# A nanobody on the helical face of a STAS/SEC14 domain

The surface covered by this nanobody was mostly helical, with nonpolar side chains bordered by serines, amides and acids. It belonged to a STAS/SEC14 domain-containing protein from Alteromonadales, and the sequence shown may be a single domain of that protein.

Target: MNAHGDFSLLWDGDLLIVKTFGPFNEIGLKITISKIRESILRKDLKSWRKMEVWDEETLGSPDVVSTGEAVAKWYKDNGCYASAIIVCNSLQEQLVDNIISNNTKSFRNQEAAMNWLNLQNT

Starting nanobody: QVQLQESGGGSVQPGGSLTLSCAASGYGLDREIAGWFRQAPGKENEGVAAIAIVKGTTTYADSVKGRFTISRDNAKDTVYLRMNSLKPEDTAIYYCASIHRSRVTGKLGLYWGQGTQVTVSS

Predicted structure:
């Protein structure tokens, strides 16, 4: 069974920047999350922040939403004190703002996300 | 597990109005977020509106702000999209999407309807 979905990952100091390119199948999502977790653990920061940039299809697969909720908890438990998610549509916005962790907020552009992240503290 | 049934599509002249409905059915699942997407011929899928079911907060794409209103009737487990001031550019297949949470497992799932056609033409 082939993995679907793609991502890029970059650290800028204590800021993890992840861009996702959907659609993800279950296998592709698990691999993506595993690689992101590995990067976080290797970076070994006690306290860090995150920006995610989602494309229109990032939530396109069944059950991806449930995985995202669990992963957001893992990030918080492992030192993430603020997470900004740049969203493409209203469904993504509602999911982030109303269901995902309370240290996470949605934005429609990177400048607004970065401004918000700069105001957060551990 | 969840079935979404859209209705209310049809043909209308520019400036007209239509209301779409999306009724959800499925045992043991609570609807937490609902939204509407549309796909016009030759175009990518566009998220147009979403609502958080419990809080009632709404979000809209810029292309439909001020013209479309999303609402819900929790007694009927139904979400509505009232579309006013319709334009030819609104011609598309409209899809209902929902995020439900299992009462048994607590897990979220994303579900899609089959779509309903809206045609706006002179």
């Amino acid at each position: 069974m082939n993995a679907h979905g793609d991502f890029s990952l970059l650290w800028d100091g204590d800021l993890l920047i992840v861009k996702t390119f959907g659609p993800f199948n279950e296998i592709g999502l698990k691999i993506t999350i595993s690689k992101i977790r590995e990067s976080i653990l290797r970076k070994d920061l006690k306290s860090w922040r995150k920006m995610e940039v989602w494309d229109e299809e990032t939530l396109g697969s069944p059950d991806v939403v449930s995985t995202g909720e669990a992963v957001a908890k893992w990030y918080k438990d492992n030192g993430c004190y603020a997470s900004a998610i740049i969203v493409c549509n209203s469904l993504q916005e509602q999911l982030v703002d109303n269901i995902i962790s309370n240290n996470t907020k949605s934005f429609r552009n990177q400048e607004a996300a970065m401004n918000w992240l700069n105001l957060q503290n551990t | 597990q969840v079935q979404l049934q859209e209705s209310g599509g049809g043909s209308v002249q520019p400036g007209g109005s239509l209301t779409l409905s999306c009724a959800a059915s499925g045992y043991g699942l609570d609807r937490e977020i609902a939204g509407w997407f549309r796909q016009a011929p030759g175009k990518e899928n566009e998220g147009v509106a979403a609502i958080a079911i419990v809080k009632g907060t709404t979000t809209y794409a810029d292309s439909v702000k001020g013209r479309f209103t999303i609402s819900r009737d929790n007694a009927k487990d139904t979400v509505y999209l009232r579309m006013n001031s319709l334009k030819p550019e609104d011609t598309a297949i409209y899809y209902c999407a929902s995020i439900h949470r299992s009462r048994v497992t607590g897990k979220l799932g994303l579900y899609w309807g089959q779509g309903t056609q809206v045609t706006v033409s002179s």

Residues are numbered sequentially along each chain, not by an antibody scheme. All structures and outcomes here were computed rather than measured, and each gain or loss in binding reflects how a structure prediction model rated the interface.

At the start, the binder's Ile33, Phe37, Ile99 and Leu108 lay against a patch that included the target's Val65, Leu91, Leu95 and Ile99 (both chains had an isoleucine at position 99). The binder's CDR2 ran along the target's Ser90, Glu93, Gln94 and Asn98, while Arg101 in CDR3 formed a salt bridge with the target's Glu69. Each variant was built on, and compared with, the best design so far, called the incumbent.

## CDR3 and the nonpolar patch

The first variant, A34V/I99V/L108T, was expected to hurt binding severely. The binder's Ile99 had rested on the target's Val65, Leu91 and Leu95, and its Leu108 on the target's Val65, Ser66, Glu69 and Ile99, while Ala34 only grazed the target's Leu91. The variant could not be placed reliably on the target. Shortening both CDR3 side chains may have thinned the nonpolar contact, although no single change could be blamed.

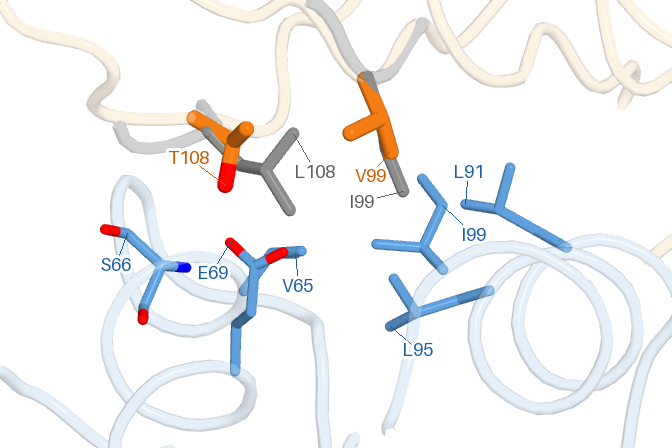
L108T and I99V laid onto the earlier pose near the target's Val65, Leu91, Leu95 and Ile99, with old side chains gray, new ones orange and target residues blue. In every panel, a dashed line is a polar contact in that particular model; some don't hold up in repeat predictions, and the text doesn't count them.

L108R, made alone, was also expected to do great harm. The leucine's contacts were lost to view, since no trustworthy binding arrangement emerged. Arginine might have seemed a good partner for the target's Glu69, but this position also faced the target's Val65 and Ile99, where a charged group would probably be costly to bury.

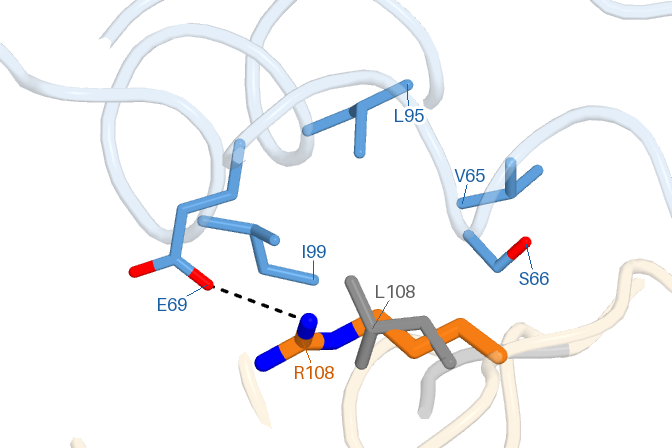
L108R beside the target's Val65, Ser66, Glu69, Leu95 and Ile99.

With A97H/K107R, binding was expected to suffer heavily. The binder's Ala97 had only skimmed the target's Leu91, and Lys107 the target's Ser66, yet the variant had no dependable pose. Because the change to arginine preserved the charge, crowding by the much larger histidine was a plausible but untested cause. The starting design remained the incumbent.

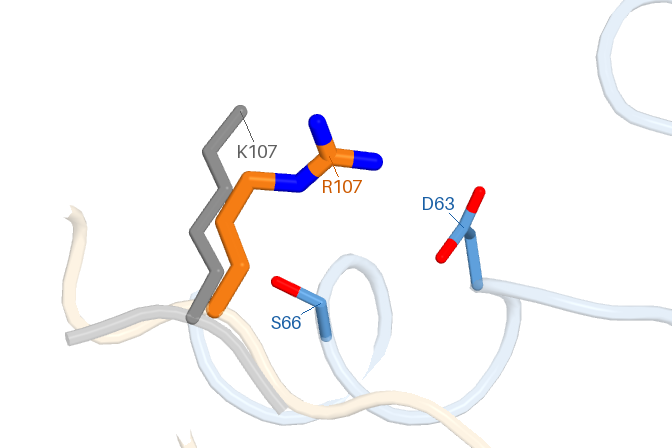
K107R laid onto the earlier pose near the target's Asp63 and Ser66.

## CDR2 and the polar border

T59G was expected to help, and it became the incumbent. The binder's Thr59 had pressed against the target's Ser90 and Glu93 and made side-chain hydrogen bonds to the backbone of Ser90 and to Gln94. Glycine kept only the bond from its own backbone to Ser90. Nearby, the binder's Ala50 and Thr57 lost backbone hydrogen bonds to the target's Gln94, while Thr57 gained a bond to Asn98.

Such losses did not readily explain a gain. One possibility was that glycine, flexible and free of a side chain, let CDR2 settle more comfortably against the helix.

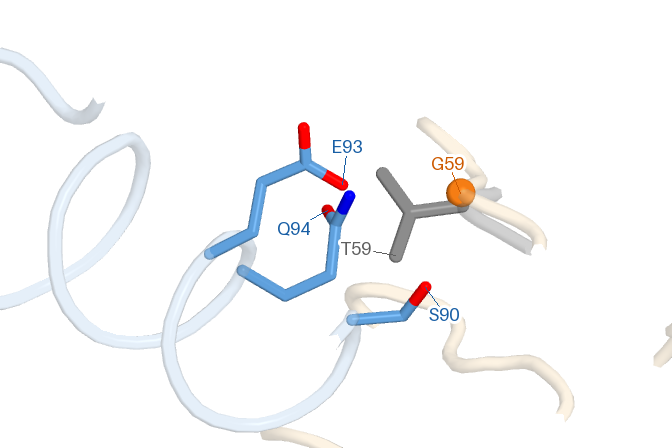
T59G next to the target's Ser90, Glu93 and Gln94.

A50I, also in CDR2, was expected to hurt badly. The binder's Ala50 had fitted against the target's Ser90, Leu91 and Gln94. Isoleucine met Leu91, Gln94 and Leu95 instead, and the nanobody adopted a different pose. Although a larger nonpolar group can bury more surface, this pocket apparently had room for little more than a methyl group.

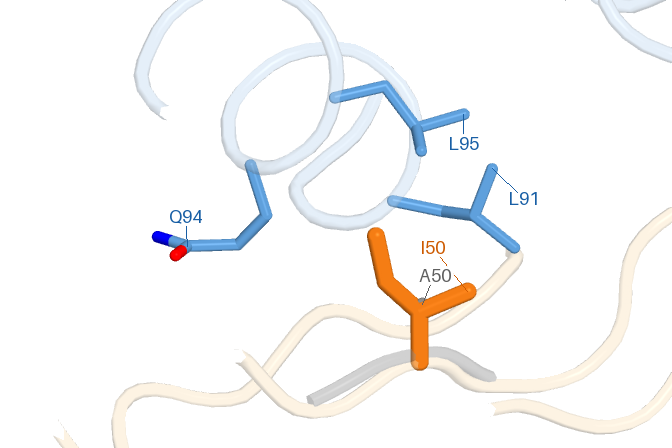
A50I with the target's Leu91, Gln94 and Leu95, the old binder laid onto the new pose.

A large loss was expected from K55L. The binder's Lys55 had made only glancing contact with the target's Asp97 and Asn98, and with leucine in its place the binding geometry became uncertain. Lysine may have supplied a loose attraction to the aspartate, or simply suited a solvent-exposed edge, but its slight contacts did not account for so large an effect.

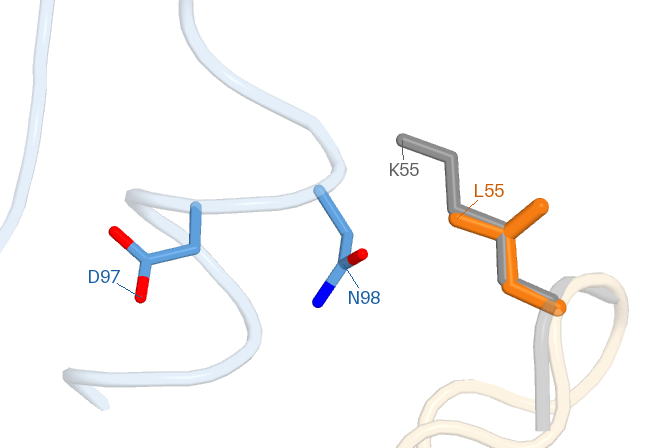
K55L laid onto the earlier pose near the target's Asp97 and Asn98.

G35N/A50I/R101Y was likewise expected to be very damaging, and gave no credible complex. It added a side chain at the binder's Gly35, just within reach of the target's Leu91, enlarged Ala50 again, and removed the charge that paired Arg101 with the target's Glu69. Since A50I had been harmful alone, the result could not show what the other changes cost.

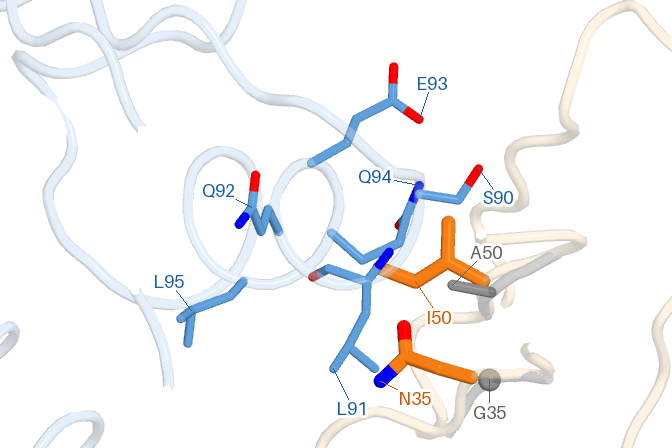
A50I and G35N laid onto the earlier pose beside the target's Ser90 through Leu95.

The variant T57S/H100F was expected to improve binding and took over as the incumbent, with Gly59 retained. The binder's Thr57 had hydrogen-bonded to the target's Gln94 and Asn98, whereas serine kept only the bond to Gln94. At binder position 100, neither histidine nor phenylalanine touched the target consistently. Serine may have placed its hydroxyl more freely, or phenylalanine may have steadied CDR3, but the two effects were not separated.

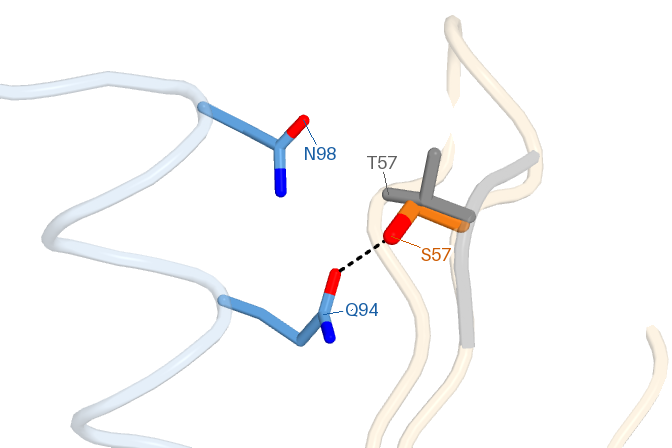
T57S with the target's Gln94 and Asn98.

## CDR1, CDR3 and their surroundings

E32V/I51M/G109A was expected to help as well, and these changes were carried forward in a new incumbent. The contacts hardly altered. The binder's Val32 lay on the target's Ile99 as the glutamate had, while Met51 still brushed the target's Gln94 and Ala109 its Pro62. Exchanging an acid for a nonpolar group beside an isoleucine made chemical sense, and alanine might have stiffened CDR3, but the credit belonged to the set.

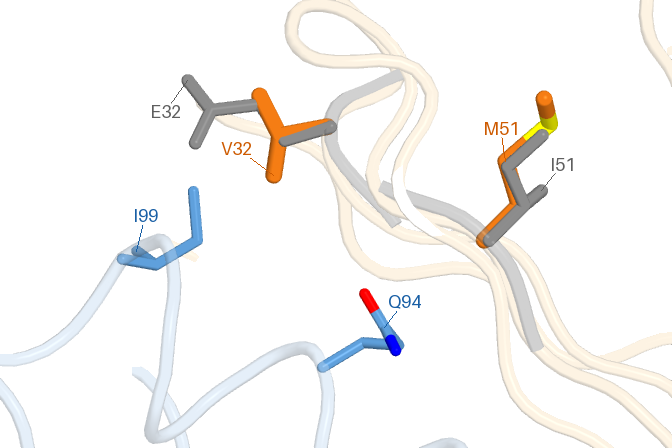
E32V and I51M with the target's Gln94 and Ile99.

Tried on this background, L108R was again expected to hurt greatly. The binder's Leu108 had been covering the target's Val65, Glu69 and Ile99, and the arginine variant once more lacked a reliable pose. The gains made elsewhere had evidently not relaxed the preference at this site.

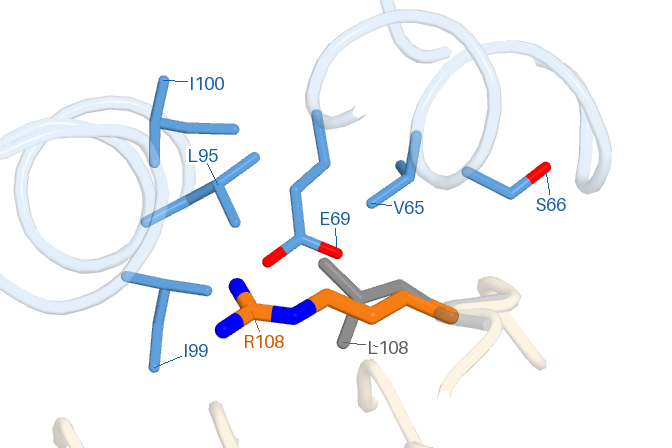
L108R laid onto the earlier pose near the target's Val65, Glu69, Leu95 and Ile99.

A34Q was expected to make little difference and was not kept. Neither alanine nor glutamine at this CDR1 position held a lasting contact with the target, so the new amide apparently found no partner there.

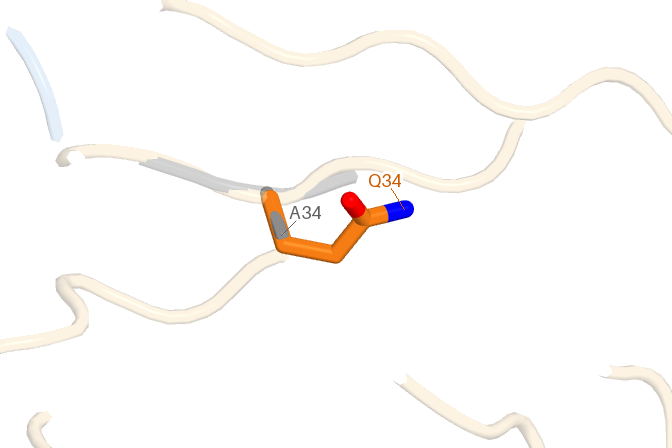
A34Q, with no target residue close enough to be drawn.

Binding was expected to stay about level with G28D. This CDR1 position lay away from the target before and after the change. The loop seemed to tolerate both the charge and the loss of glycine's flexibility, but the incumbent stood.

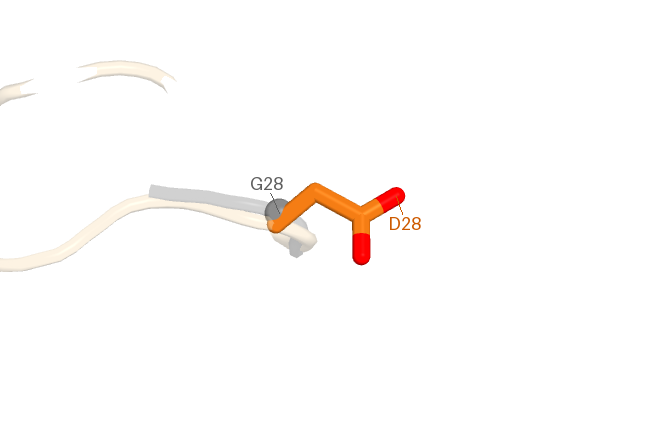
G28D, with no target residue near enough to appear.

G106K, too, was expected to be roughly neutral. The binder's Gly106 had been at the fringe of the target's Glu69, and lysine came no closer to a firm contact. Opposite charges were now near each other, yet no salt bridge formed, perhaps because both remained well hydrated. The change was set aside.

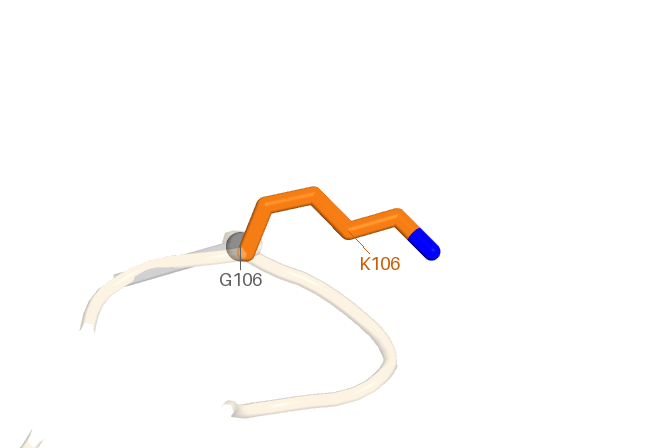
G106K, with no target residue drawn at this range.

## Around the target's Gln94, Leu95 and Ile99

S57T/G59T restored both original CDR2 threonines and was expected to hurt. Binder position 57 added a hydrogen bond to the target's Asn98 alongside the one to Gln94. Thr59 leaned on the target's Glu93 and bonded to Gln94, residues that glycine had scarcely reached, and the backbone of the binder's Ala52 also gained a bond to Gln94.

A richer hydrogen-bond network thus accompanied a poorer prediction, in agreement with the earlier result for T59G. Polar groups must shed water to pair with each other, and these bonds may not have repaid that cost or the constraint of branched side chains.

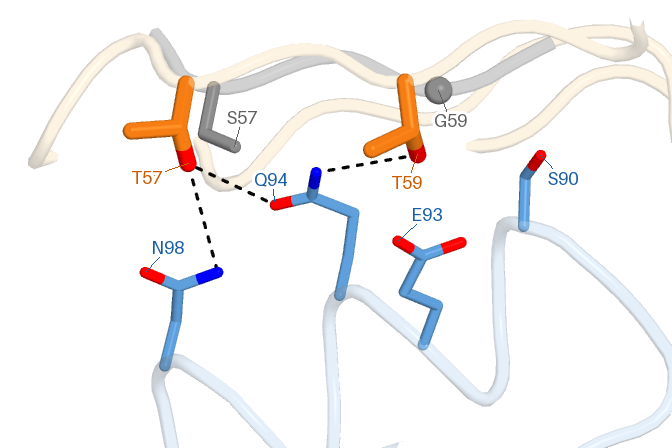
G59T and S57T facing the target's Ser90, Glu93, Gln94 and Asn98.

L108P was expected to weaken binding sharply. Proline still touched the target's Glu69 and Ile99 but lost the leucine's contact with Val65. Nonpolar character alone was therefore insufficient. The site appeared to need leucine's reach, although the rigid ring could also have distorted CDR3.

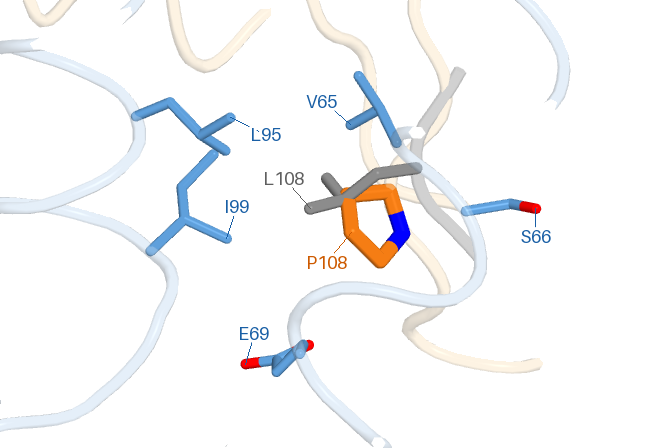
L108P near the target's Val65, Ser66, Glu69, Leu95 and Ile99.

No appreciable change was expected from A34Q/V54A. Neither binder position engaged the target steadily, with the old side chain or the new, which probably explained why trimming Val54 in CDR2 went unnoticed.

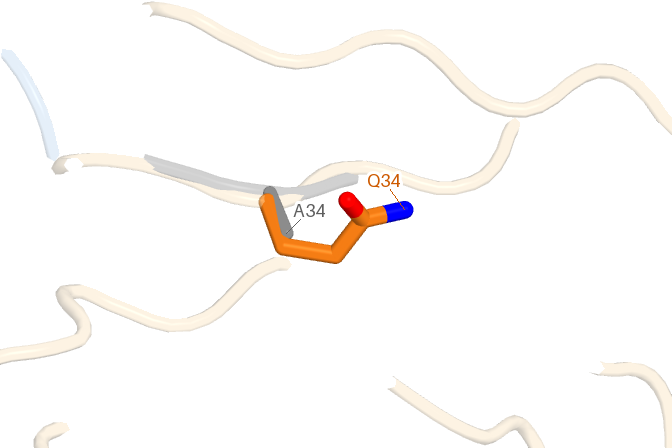
A34Q, with no target residue within drawing distance.

G28D/L29S/A34Q was expected neither to help nor to hurt. All three CDR1 positions stayed out of regular contact with the target, so making them more polar left the interface with little to gain or lose. Neither this variant nor the previous one displaced the incumbent.

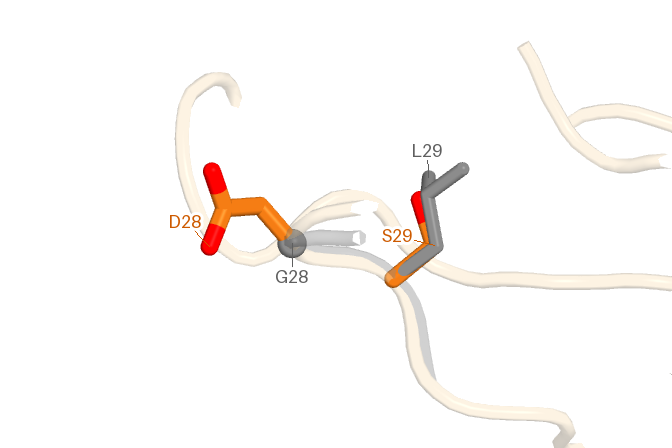
G28D and L29S, with no target residue close enough to be shown.

I33W/L108K was expected to hurt substantially. The binder's Ile33 had nestled among the target's Leu91, Gln94, Leu95 and Ile99. Tryptophan kept Leu95 and Ile99, reached Val65 and hydrogen-bonded to Gln94, but lost Leu91. The binder's Lys108 gave up the leucine's packing and only grazed the target's Glu69.

The whole nanobody shifted. Its Val32 left the target's Ile99, its Phe37 moved from the target's Asn89 and Leu91 to Ser61 and Pro62, and its Glu44 found a hydrogen bond to the target's His4. The bulky indole may have pushed the binder aside, but the history of position 108 made the lysine just as suspect.

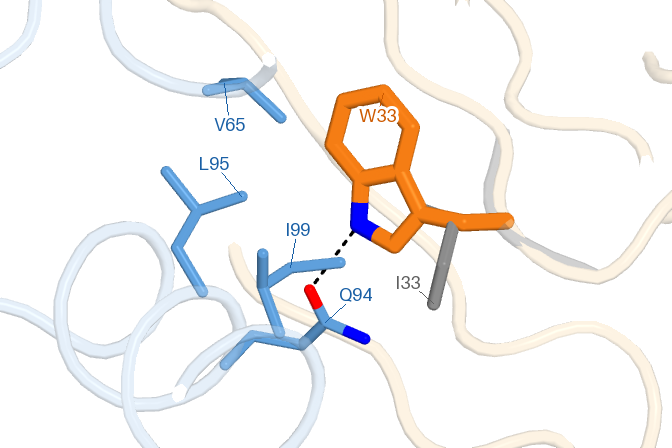
I33W with the target's Val65, Gln94, Leu95 and Ile99, the old binder laid onto the new pose.

## The interface as a whole

The best design overall carried E32V/I51M/T57S/T59G/H100F/G109A. It was expected to bind far better than the starting nanobody, and its interface was predicted with confidence.

Final nanobody: QVQLQESGGGSVQPGGSLTLSCAASGYGLDRVIAGWFRQAPGKENEGVAAMAIVKGSTGYADSVKGRFTISRDNAKDTVYLRMNSLKPEDTAIYYCASIFRSRVTGKLALYWGQGTQVTVSS

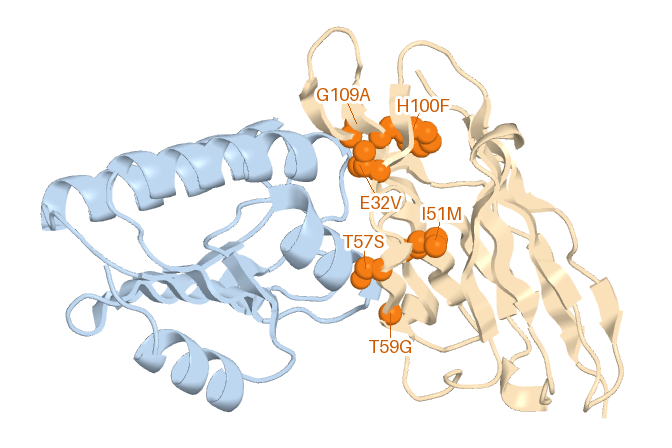
The whole final complex, with the target pale blue, the binder pale orange and side chains that differ from the start as orange spheres.

The predictions favored medium-sized aliphatic side chains over the target's Val65, Leu91, Leu95 and Ile99, supplied by the binder's Val32, Ile33, Ile99 and Leu108. Leu108 had the strongest support, since arginine and proline were each harmful alone, and threonine and lysine appeared only in much poorer variants. At the edges of this patch, the binder's Phe37 covered the target's Asn89 and Leu91, and Arg101 paired with the target's Glu69, although neither was tested in isolation.

Along the polar border, the predictions favored small binder residues: alanine at 50, glycine at 59 and, less certainly, serine at 57. The hydroxyl of Ser57 and the backbone of Thr58 bonded to the target's Gln94, and the backbone of Tyr60 to its Ser90. The binder's Ala52 and Lys55 rested on the target's Asn98, with lysine strongly preferred to leucine.

The changes to avoid, by these predictions, were charge or shortening at binder position 108, bulk at 50, a nonpolar replacement at 55, and the return of the threonine pair at 57 and 59 for the sake of hydrogen bonds. The substitutions at 28, 29, 54 and 106, and glutamine at 34, offered no expected gain. The modelled target favored a well-covered nonpolar patch and a compact CDR2 beside it.